The site on the Costars family protein ABRACL poses a mixed chemical problem. A loop exposes leucine and valine side chains around a glutamine, while a glutamate and a helix bearing a lysine lie nearby. A nanobody settling here meets greasy surface, charges and backbone polar groups in one patch. All structures and binding effects described here are predicted by computation, not measured at the bench.

Target sequence: MNVEHEISLLVEEIRRLGTKNADGQVSVKFGVLFADEKCANLFEALVGTLKAAKRRKIVTYQGELLLQGVHDNVDIVLLQD

Starting nanobody: QVQLVETGGGLVQPGGSLRLSCTASGFTSDNDLENWVRQAPGKGLEWLSSILLKTGEITYADSVKGRFTISRDNAKNTLYLQMNSLQPDDTAVYFCARYRDMGGNYGRGYWGQGTQVTVSS

Predicted starting complex, target first:
Amino acid sequence: MNVEHEISLLVEEIRRLGTKNADGQVSVKFGVLFADEKCANLFEALVGTLKAAKRRKIVTYQGELLLQGVHDNVDIVLLQD
Amino acid sequence: QVQLVETGGGLVQPGGSLRLSCTASGFTSDNDLENWVRQAPGKGLEWLSSILLKTGEITYADSVKGRFTISRDNAKNTLYLQMNSLQPDDTAVYFCARYRDMGGNYGRGYWGQGTQVTVSS
């Protein structure tokens, strides 16, 4: 599965699991993505897909490191376009 | 059986220094990320520093840069955190945590029991 397809799946899962703010921006906690059974089956390398999406400005989140447990409460924010 | 054991915590006065140790046993991978993380009373977990065992690459949280130094003795499988200029808000339980690095992708971590650091007059 190539990186572009994995990122498109990631966006779909962020919309499924996330919440929408008043400005229409969707976000989800990292721990929610990591623990979700569908995401576990879709992504062999969830953190790698998130980093690739951040480099492409498709998502944003604070910091460079996402460790299960420590960073569960980090917001993964879906960027418009 | 894998295990991480932290030692070196204690009571120290403001401005003081302390060195924490974390000894790893039973791990067979050489590409793990070893981390220091703390939890202050009533607060969540705060990542402090990491070293990638394969490359030696080190990173720090902005909150501790210049005061804390991570290092490792690979022959002893022991991770260190040198903490200088300690202040009361550094009071916390300090944990070491180890994650397998699979090209920047990390699974569930292995954690020690933690060691208490108390900074008080």

Numbering is sequential along each chain, with no antibody scheme applied. In the starting model, the binder's Leu33 in CDR1 and Tyr106 in CDR3 rest against target Leu65 and Leu67. From the framework, Trp47 meets target Leu65, and Val37 and Trp111 cover target Val70. CDR3 supplies the hydrogen bonds. Its Tyr99 lies along target Leu67 and Gln68 and bonds to the latter's backbone, and the backbone of its Gly109 bonds to the same glutamine. Binder Asn105 sits against target Ala45 and bonds to the backbone of Glu44, Leu46 and Val47. This design is the first incumbent, the running best from which each variant is made and against which it is judged.

The first variant combines L33D, N35H and Y99I and ranks far lower than the incumbent. It cannot be placed reliably on the target, so only the old contacts offer clues. Binder Leu33 and Tyr99 both lean on the target's leucine loop, which binder Asn35 grazes. Aspartate would put a charge against nonpolar surface and isoleucine lacks the tyrosine's ring and hydroxyl, so either could contribute.

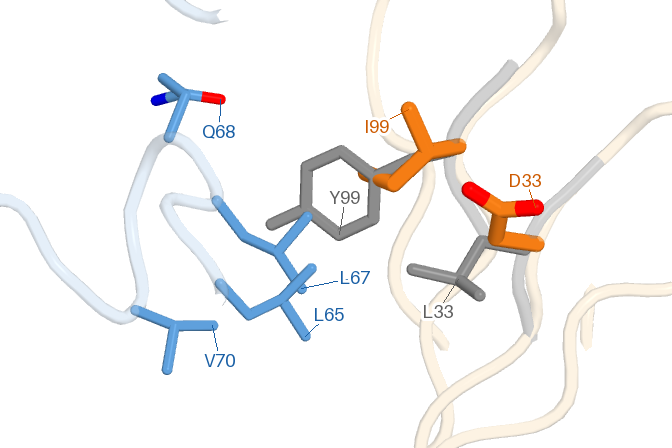
Y99I and L33D are laid onto the earlier pose near target Leu65, Leu67, Gln68 and Val70, with old side chains gray, new ones orange and target residues blue. Throughout, dashed lines are the polar contacts of just the one model drawn; the text goes by what most predictions agree on, which may be fewer bonds.

Y99T, Y106I and R108H together bring a large predicted loss. No dependable binding arrangement emerges. Binder Arg108 only brushes target Phe34 and Gln68 in the incumbent, so suspicion falls more on the tyrosines, whose shorter, branched replacements may leave target Leu67 poorly covered.

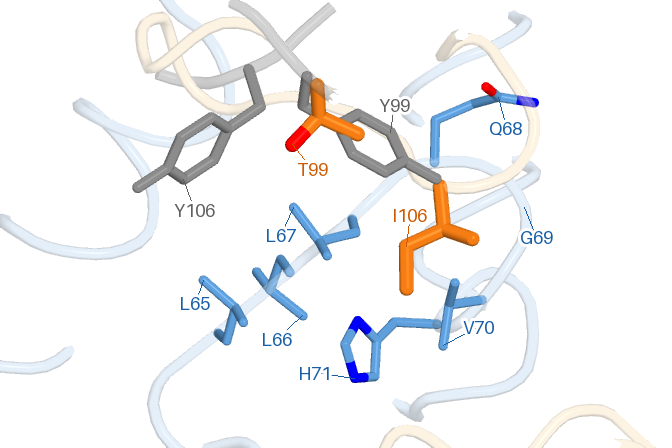
Y106I and Y99T are laid onto the earlier pose beside the target loop from Leu65 to His71.

A variant carrying T55N, N105G and Y106P comes out ahead in the prediction. Binder Gly105 gives up the asparagine's hydrogen bonds and just skims target Val47. Pro106 in the binder sits against target Val47 and Leu67, where tyrosine covered Leu65 and Leu67. The backbone of binder Gly104 gains a hydrogen bond to target Lys51, while binder Leu33 slips off Leu67. Position 55, in CDR2, makes no lasting contact before or after. A flexible glycine beside a rigid proline plausibly lets CDR3 turn more snugly against the helix, though no single mutation can take the credit. All three are carried forward in the new incumbent.

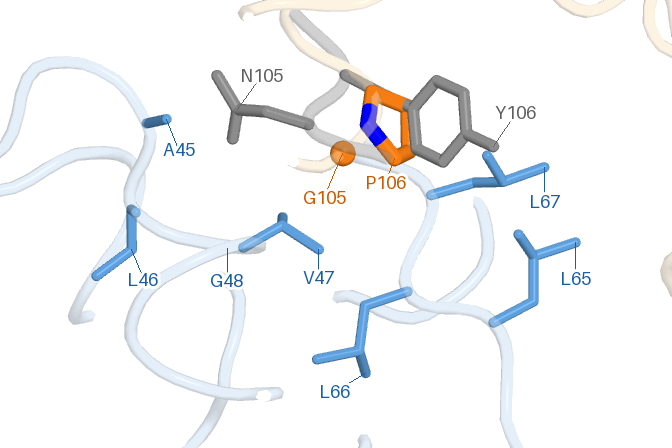
Y106P and N105G are shown with target Ala45 to Gly48 and Leu65 to Leu67.

Pairing Y99I with G105T is predicted to be severely damaging. The model finds no trustworthy placement. Isoleucine cannot reproduce the side-chain hydrogen bonding available to binder Tyr99 at target Gln68, and threonine may hinder the turn beside target Val47. Their effects cannot be separated.

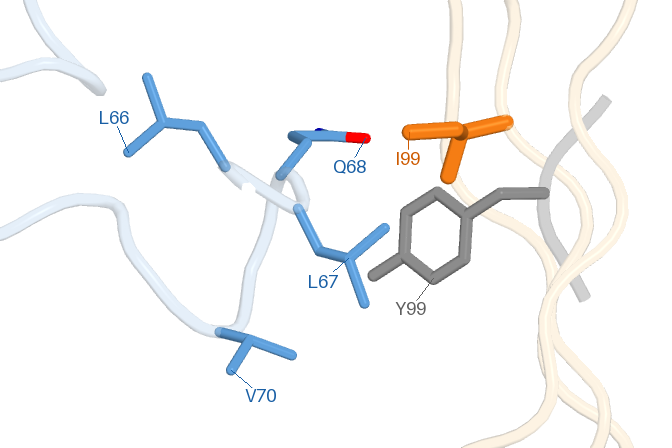
Y99I appears beside target Leu66, Leu67, Gln68 and Val70.

With R108I and G109Q, the design scores far below the incumbent. Its position on the target is uncertain. In the incumbent, binder Gly109 approaches target Gln68 through its backbone, so an added side chain might crowd that approach or bend the loop. Losing the arginine near target Phe34 may add to the cost.

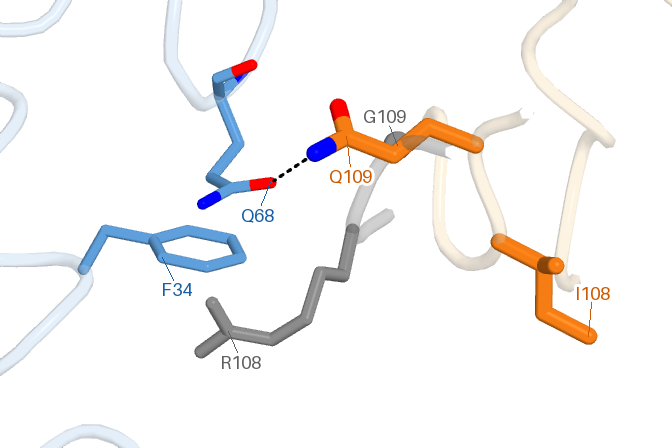
G109Q and R108I are drawn with target Phe34 and Gln68.

The combination of M102H and G109Y also comes out far behind in the prediction. There is no reliable complex to inspect. Binder Met102 has only glancing contact with target Glu44 and Ala45 beforehand, which makes a bulky ring in place of binder Gly109 the likelier, but unproven, cause.

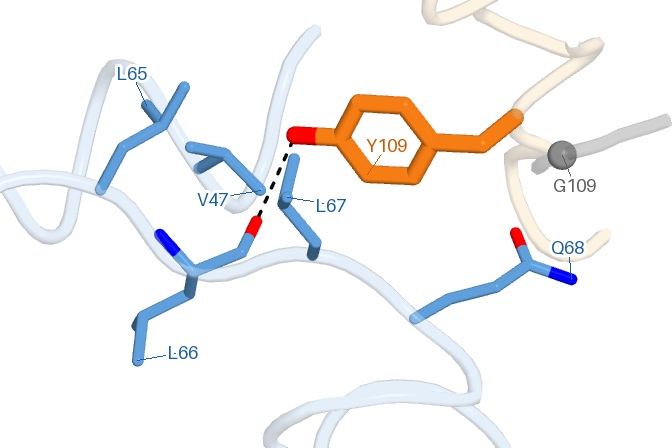
G109Y is shown with target Val47 and Leu65 to Gln68.

N35V with R108V gives a predicted loss. Both binder positions actually make closer contact, Val35 with target Leu67 and Val108 with target Phe34, although the arginine's faint touch on Gln68 disappears. The contacts do not readily explain the result, and added nonpolar contact evidently does not guarantee a better ranking.

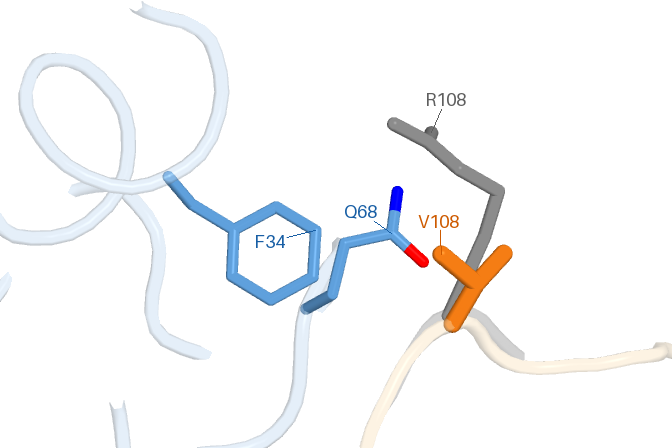
R108V appears next to target Phe34 and Gln68.

The variant with M102V and P106I ranks much lower. Binder Val102 grazes target Glu44 and Ala45 as methionine did, while binder Ile106 keeps target Val47 but loses Leu67. The backbone hydrogen bonds from binder Gly104 to target Lys51 and from binder Gly109 to target Gln68 also vanish. Losses at unmutated positions suggest that the loop has shifted, perhaps for lack of the proline's constraint.

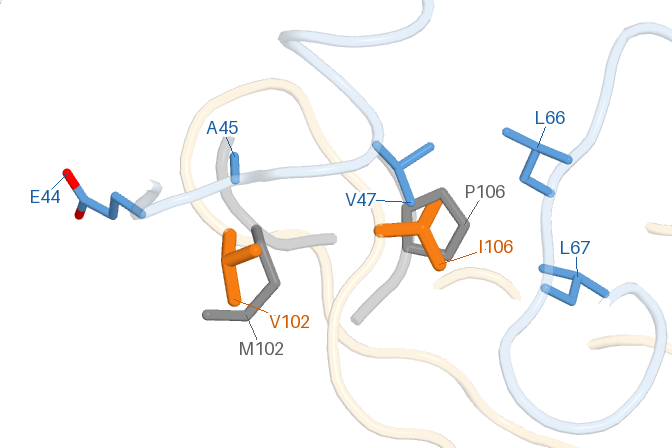
P106I and M102V are displayed with target Glu44, Ala45, Val47, Leu66 and Leu67.

Making R100P together with M102V and P106I leaves the design behind the incumbent in the prediction, though less severely. Binder position 100 has no persistent contact as either residue. Here binder Ile106 keeps target Leu67 and loses Val47, and the bond from binder Gly104 to target Lys51 is again missing. The new proline may partly compensate by reshaping the loop, but in neither variant does isoleucine span helix and loop as Pro106 does.

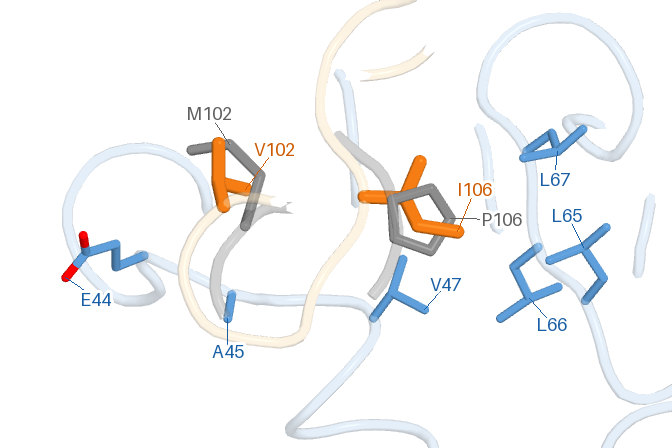
P106I and M102V are seen with target Glu44, Ala45, Val47 and Leu65 to Leu67.

R108Q alone scores below the incumbent. Glutamine brushes target Phe34 and Gln68 just as arginine does, so the contacts leave the loss unexplained. The arginine's charge or its influence on CDR3 shape may matter, which could also bear on the earlier variants that replace it.

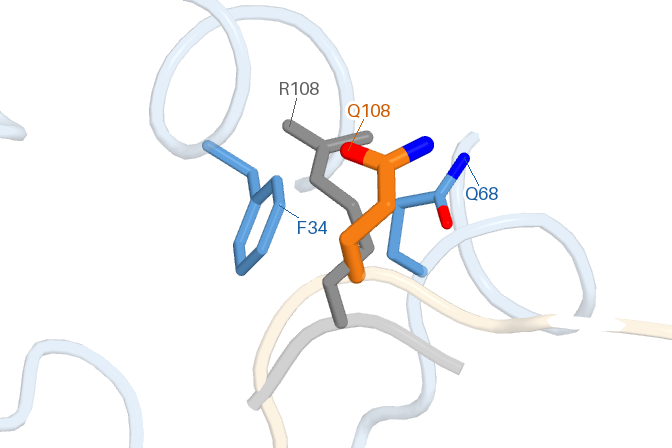
R108Q is pictured with target Phe34 and Gln68.

Y99H, G104Q and G105A are jointly predicted to be very damaging. The variant has no well-defined docking. Histidine is shorter and more polar than the tyrosine lying on target Leu67 and Gln68, and replacing both glycines restricts the binder backbone near target Lys51 and Val47. Either effect could be responsible.

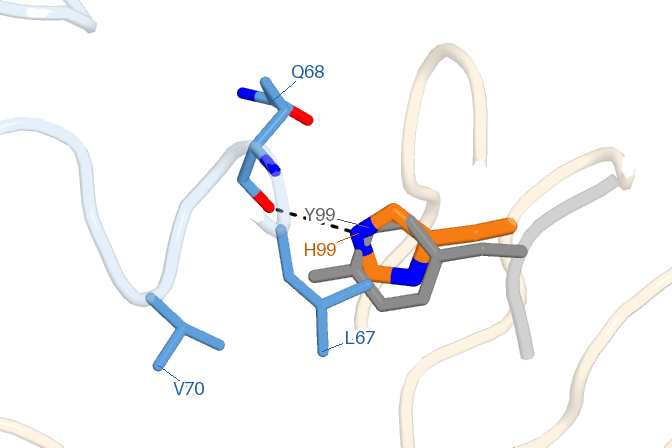
Y99H is drawn beside target Leu67, Gln68 and Val70.

The single mutation D32Y yields a predicted gain. Neither aspartate nor tyrosine at this CDR1 position touches the target consistently, so direct contact offers no explanation. An indirect effect of removing a negative charge or altering the loop's conformation is possible. Tyr32 is carried forward in the new incumbent.

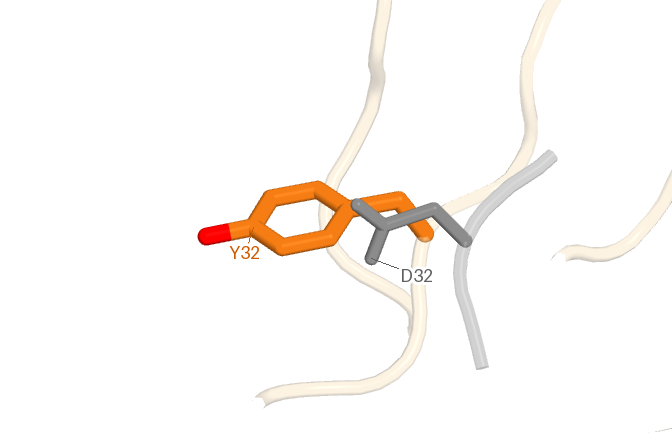
D32Y is shown with no target residue near enough to draw.

Next, D101Y with M102V is predicted to be advantageous. Binder Asp101 has no stable partner on the target, whereas Tyr101 forms a hydrogen bond with target Lys51, presumably helped by its longer reach. Binder Met102 lies against target Ala45 in the incumbent, and valine preserves that contact. Framework Trp47 also gains contact with target Leu67. The new bond is an attractive explanation, but neither mutation is tested alone. Both pass into the incumbent.

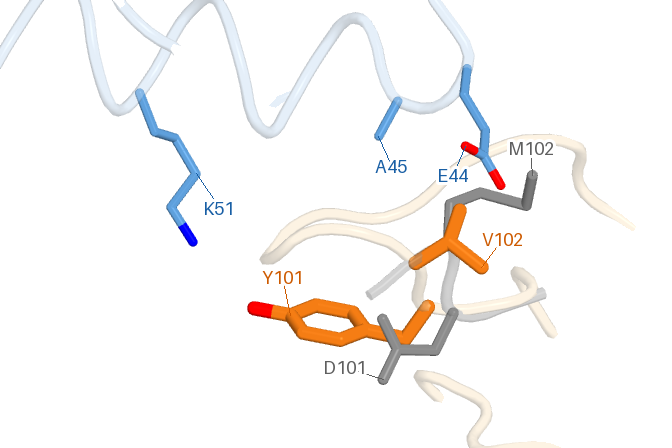
M102V and D101Y appear with target Glu44, Ala45 and Lys51.

P106V, made on its own, ranks far lower. Valine holds on to target Val47 but not Leu67. Binder Trp47 also loses Leu67, and binder Tyr101 loses its bond to target Lys51. This variant isolates position 106. Since valine is nonpolar and similar to proline in size, the ring's shape and its restraint on the backbone probably matter more than greasiness alone.

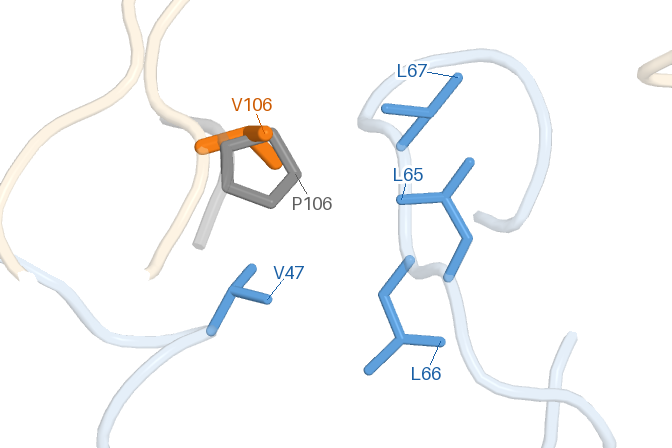
P106V is displayed against target Val47, Leu65, Leu66 and Leu67.

G104R, P106S and R108M produce a large predicted loss. Binder Arg104 trades the glycine's backbone bond to target Lys51 for a salt bridge with Glu6 and contact with Gly48, and binder Met108 settles against target Phe34. Binder Ser106, however, only skims target Val47, Leu66 and Leu67. Once more, binder Trp47 parts from target Leu67 and binder Tyr101 from target Lys51. The echo of P106V suggests that new peripheral contacts cannot repay the loss of the proline.

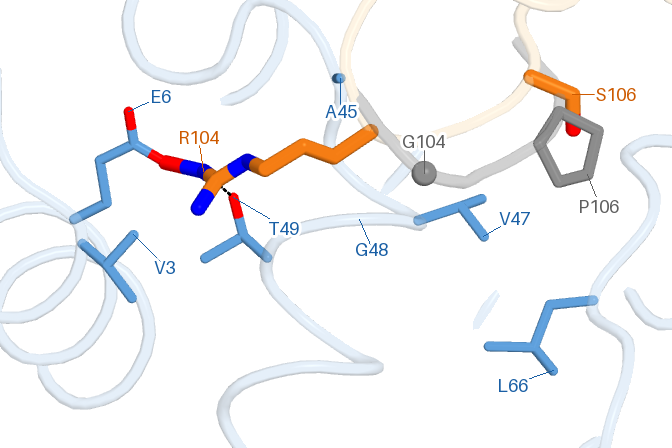
G104R and P106S are shown among target residues including Glu6, Val47, Gly48 and Leu66.

A variant bearing Y101V and G109I scores far below the incumbent. Its binding geometry is unresolved. Valine cannot make the tyrosine's hydrogen bond to target Lys51. Binder Gly109 only lightly touches target Gln68 in this incumbent, but isoleucine there could still crowd the interface or strain the loop.

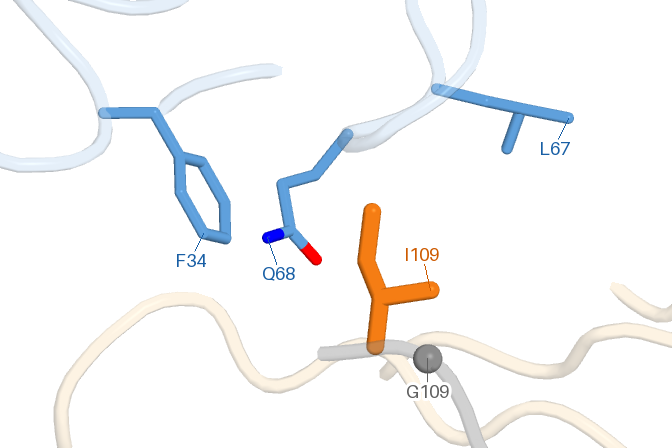
G109I is pictured with target Phe34, Leu67 and Gln68.

L53S is predicted to be tolerated, ranking about level with the incumbent. This CDR2 position has no sustained target contact with either side chain, which fits its indifference to a smaller, polar residue. The mutation is not carried forward.

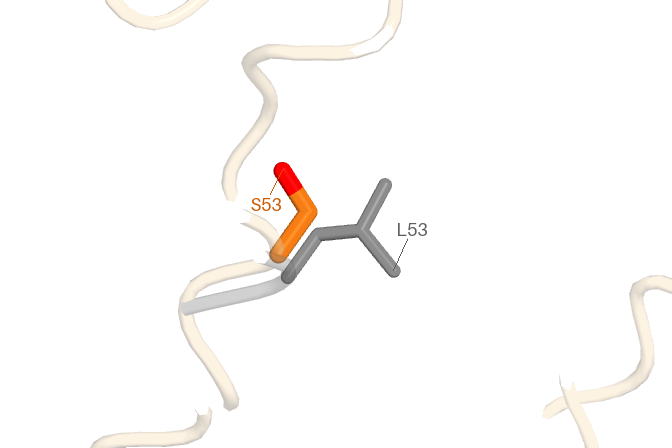
L53S is shown with no target residue within drawing distance.

The best design overall carries D32Y, T55N, D101Y, M102V, N105G and Y106P. It ranks far higher than the start, and its interface is predicted with moderate confidence.

Final nanobody: QVQLVETGGGLVQPGGSLRLSCTASGFTSDNYLENWVRQAPGKGLEWLSSILLKNGEITYADSVKGRFTISRDNAKNTLYLQMNSLQPDDTAVYFCARYRYVGGGPGRGYWGQGTQVTVSS

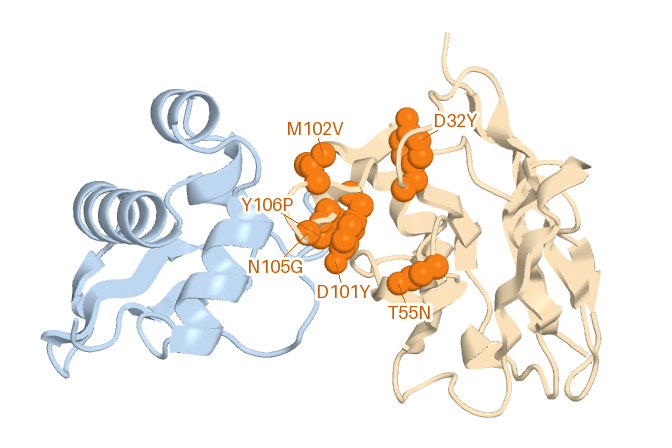
The whole final complex has the target in pale blue, the binder in pale orange and the side chains that differ from the start as orange spheres.

The predictions favor a binder that covers the target's nonpolar loop with aromatic and aliphatic side chains: Trp47 on target Leu65 and Leu67, Val37 and Trp111 on target Val70, and Tyr99 on target Leu67 and Gln68, with a hydrogen bond to the glutamine's backbone. Binder Asn35 also adjoins Leu67. The clearest preference is for proline at binder position 106, bridging target Val47 and Leu67. Around it, the favored CDR3 has glycines at 104 and 105, a nonpolar residue at 102 against target Ala45, and hydrogen bonds to target Lys51 from Tyr101 and the Gly104 backbone. Away from direct contact, tyrosine is preferred to aspartate at binder position 32.

The predictions disfavor replacing binder Pro106, even with another nonpolar residue, or Arg108, despite its slight contact. Every variant that replaces binder Tyr99, Gly104 or Gly109 also ranks far lower, although each carries other mutations. Extra contact with target Phe34 or Glu6 appears only in variants that fall behind, so the predictions favor preserving the CDR3 shape that reaches both helix and leucine loop over extending the edges of the interface.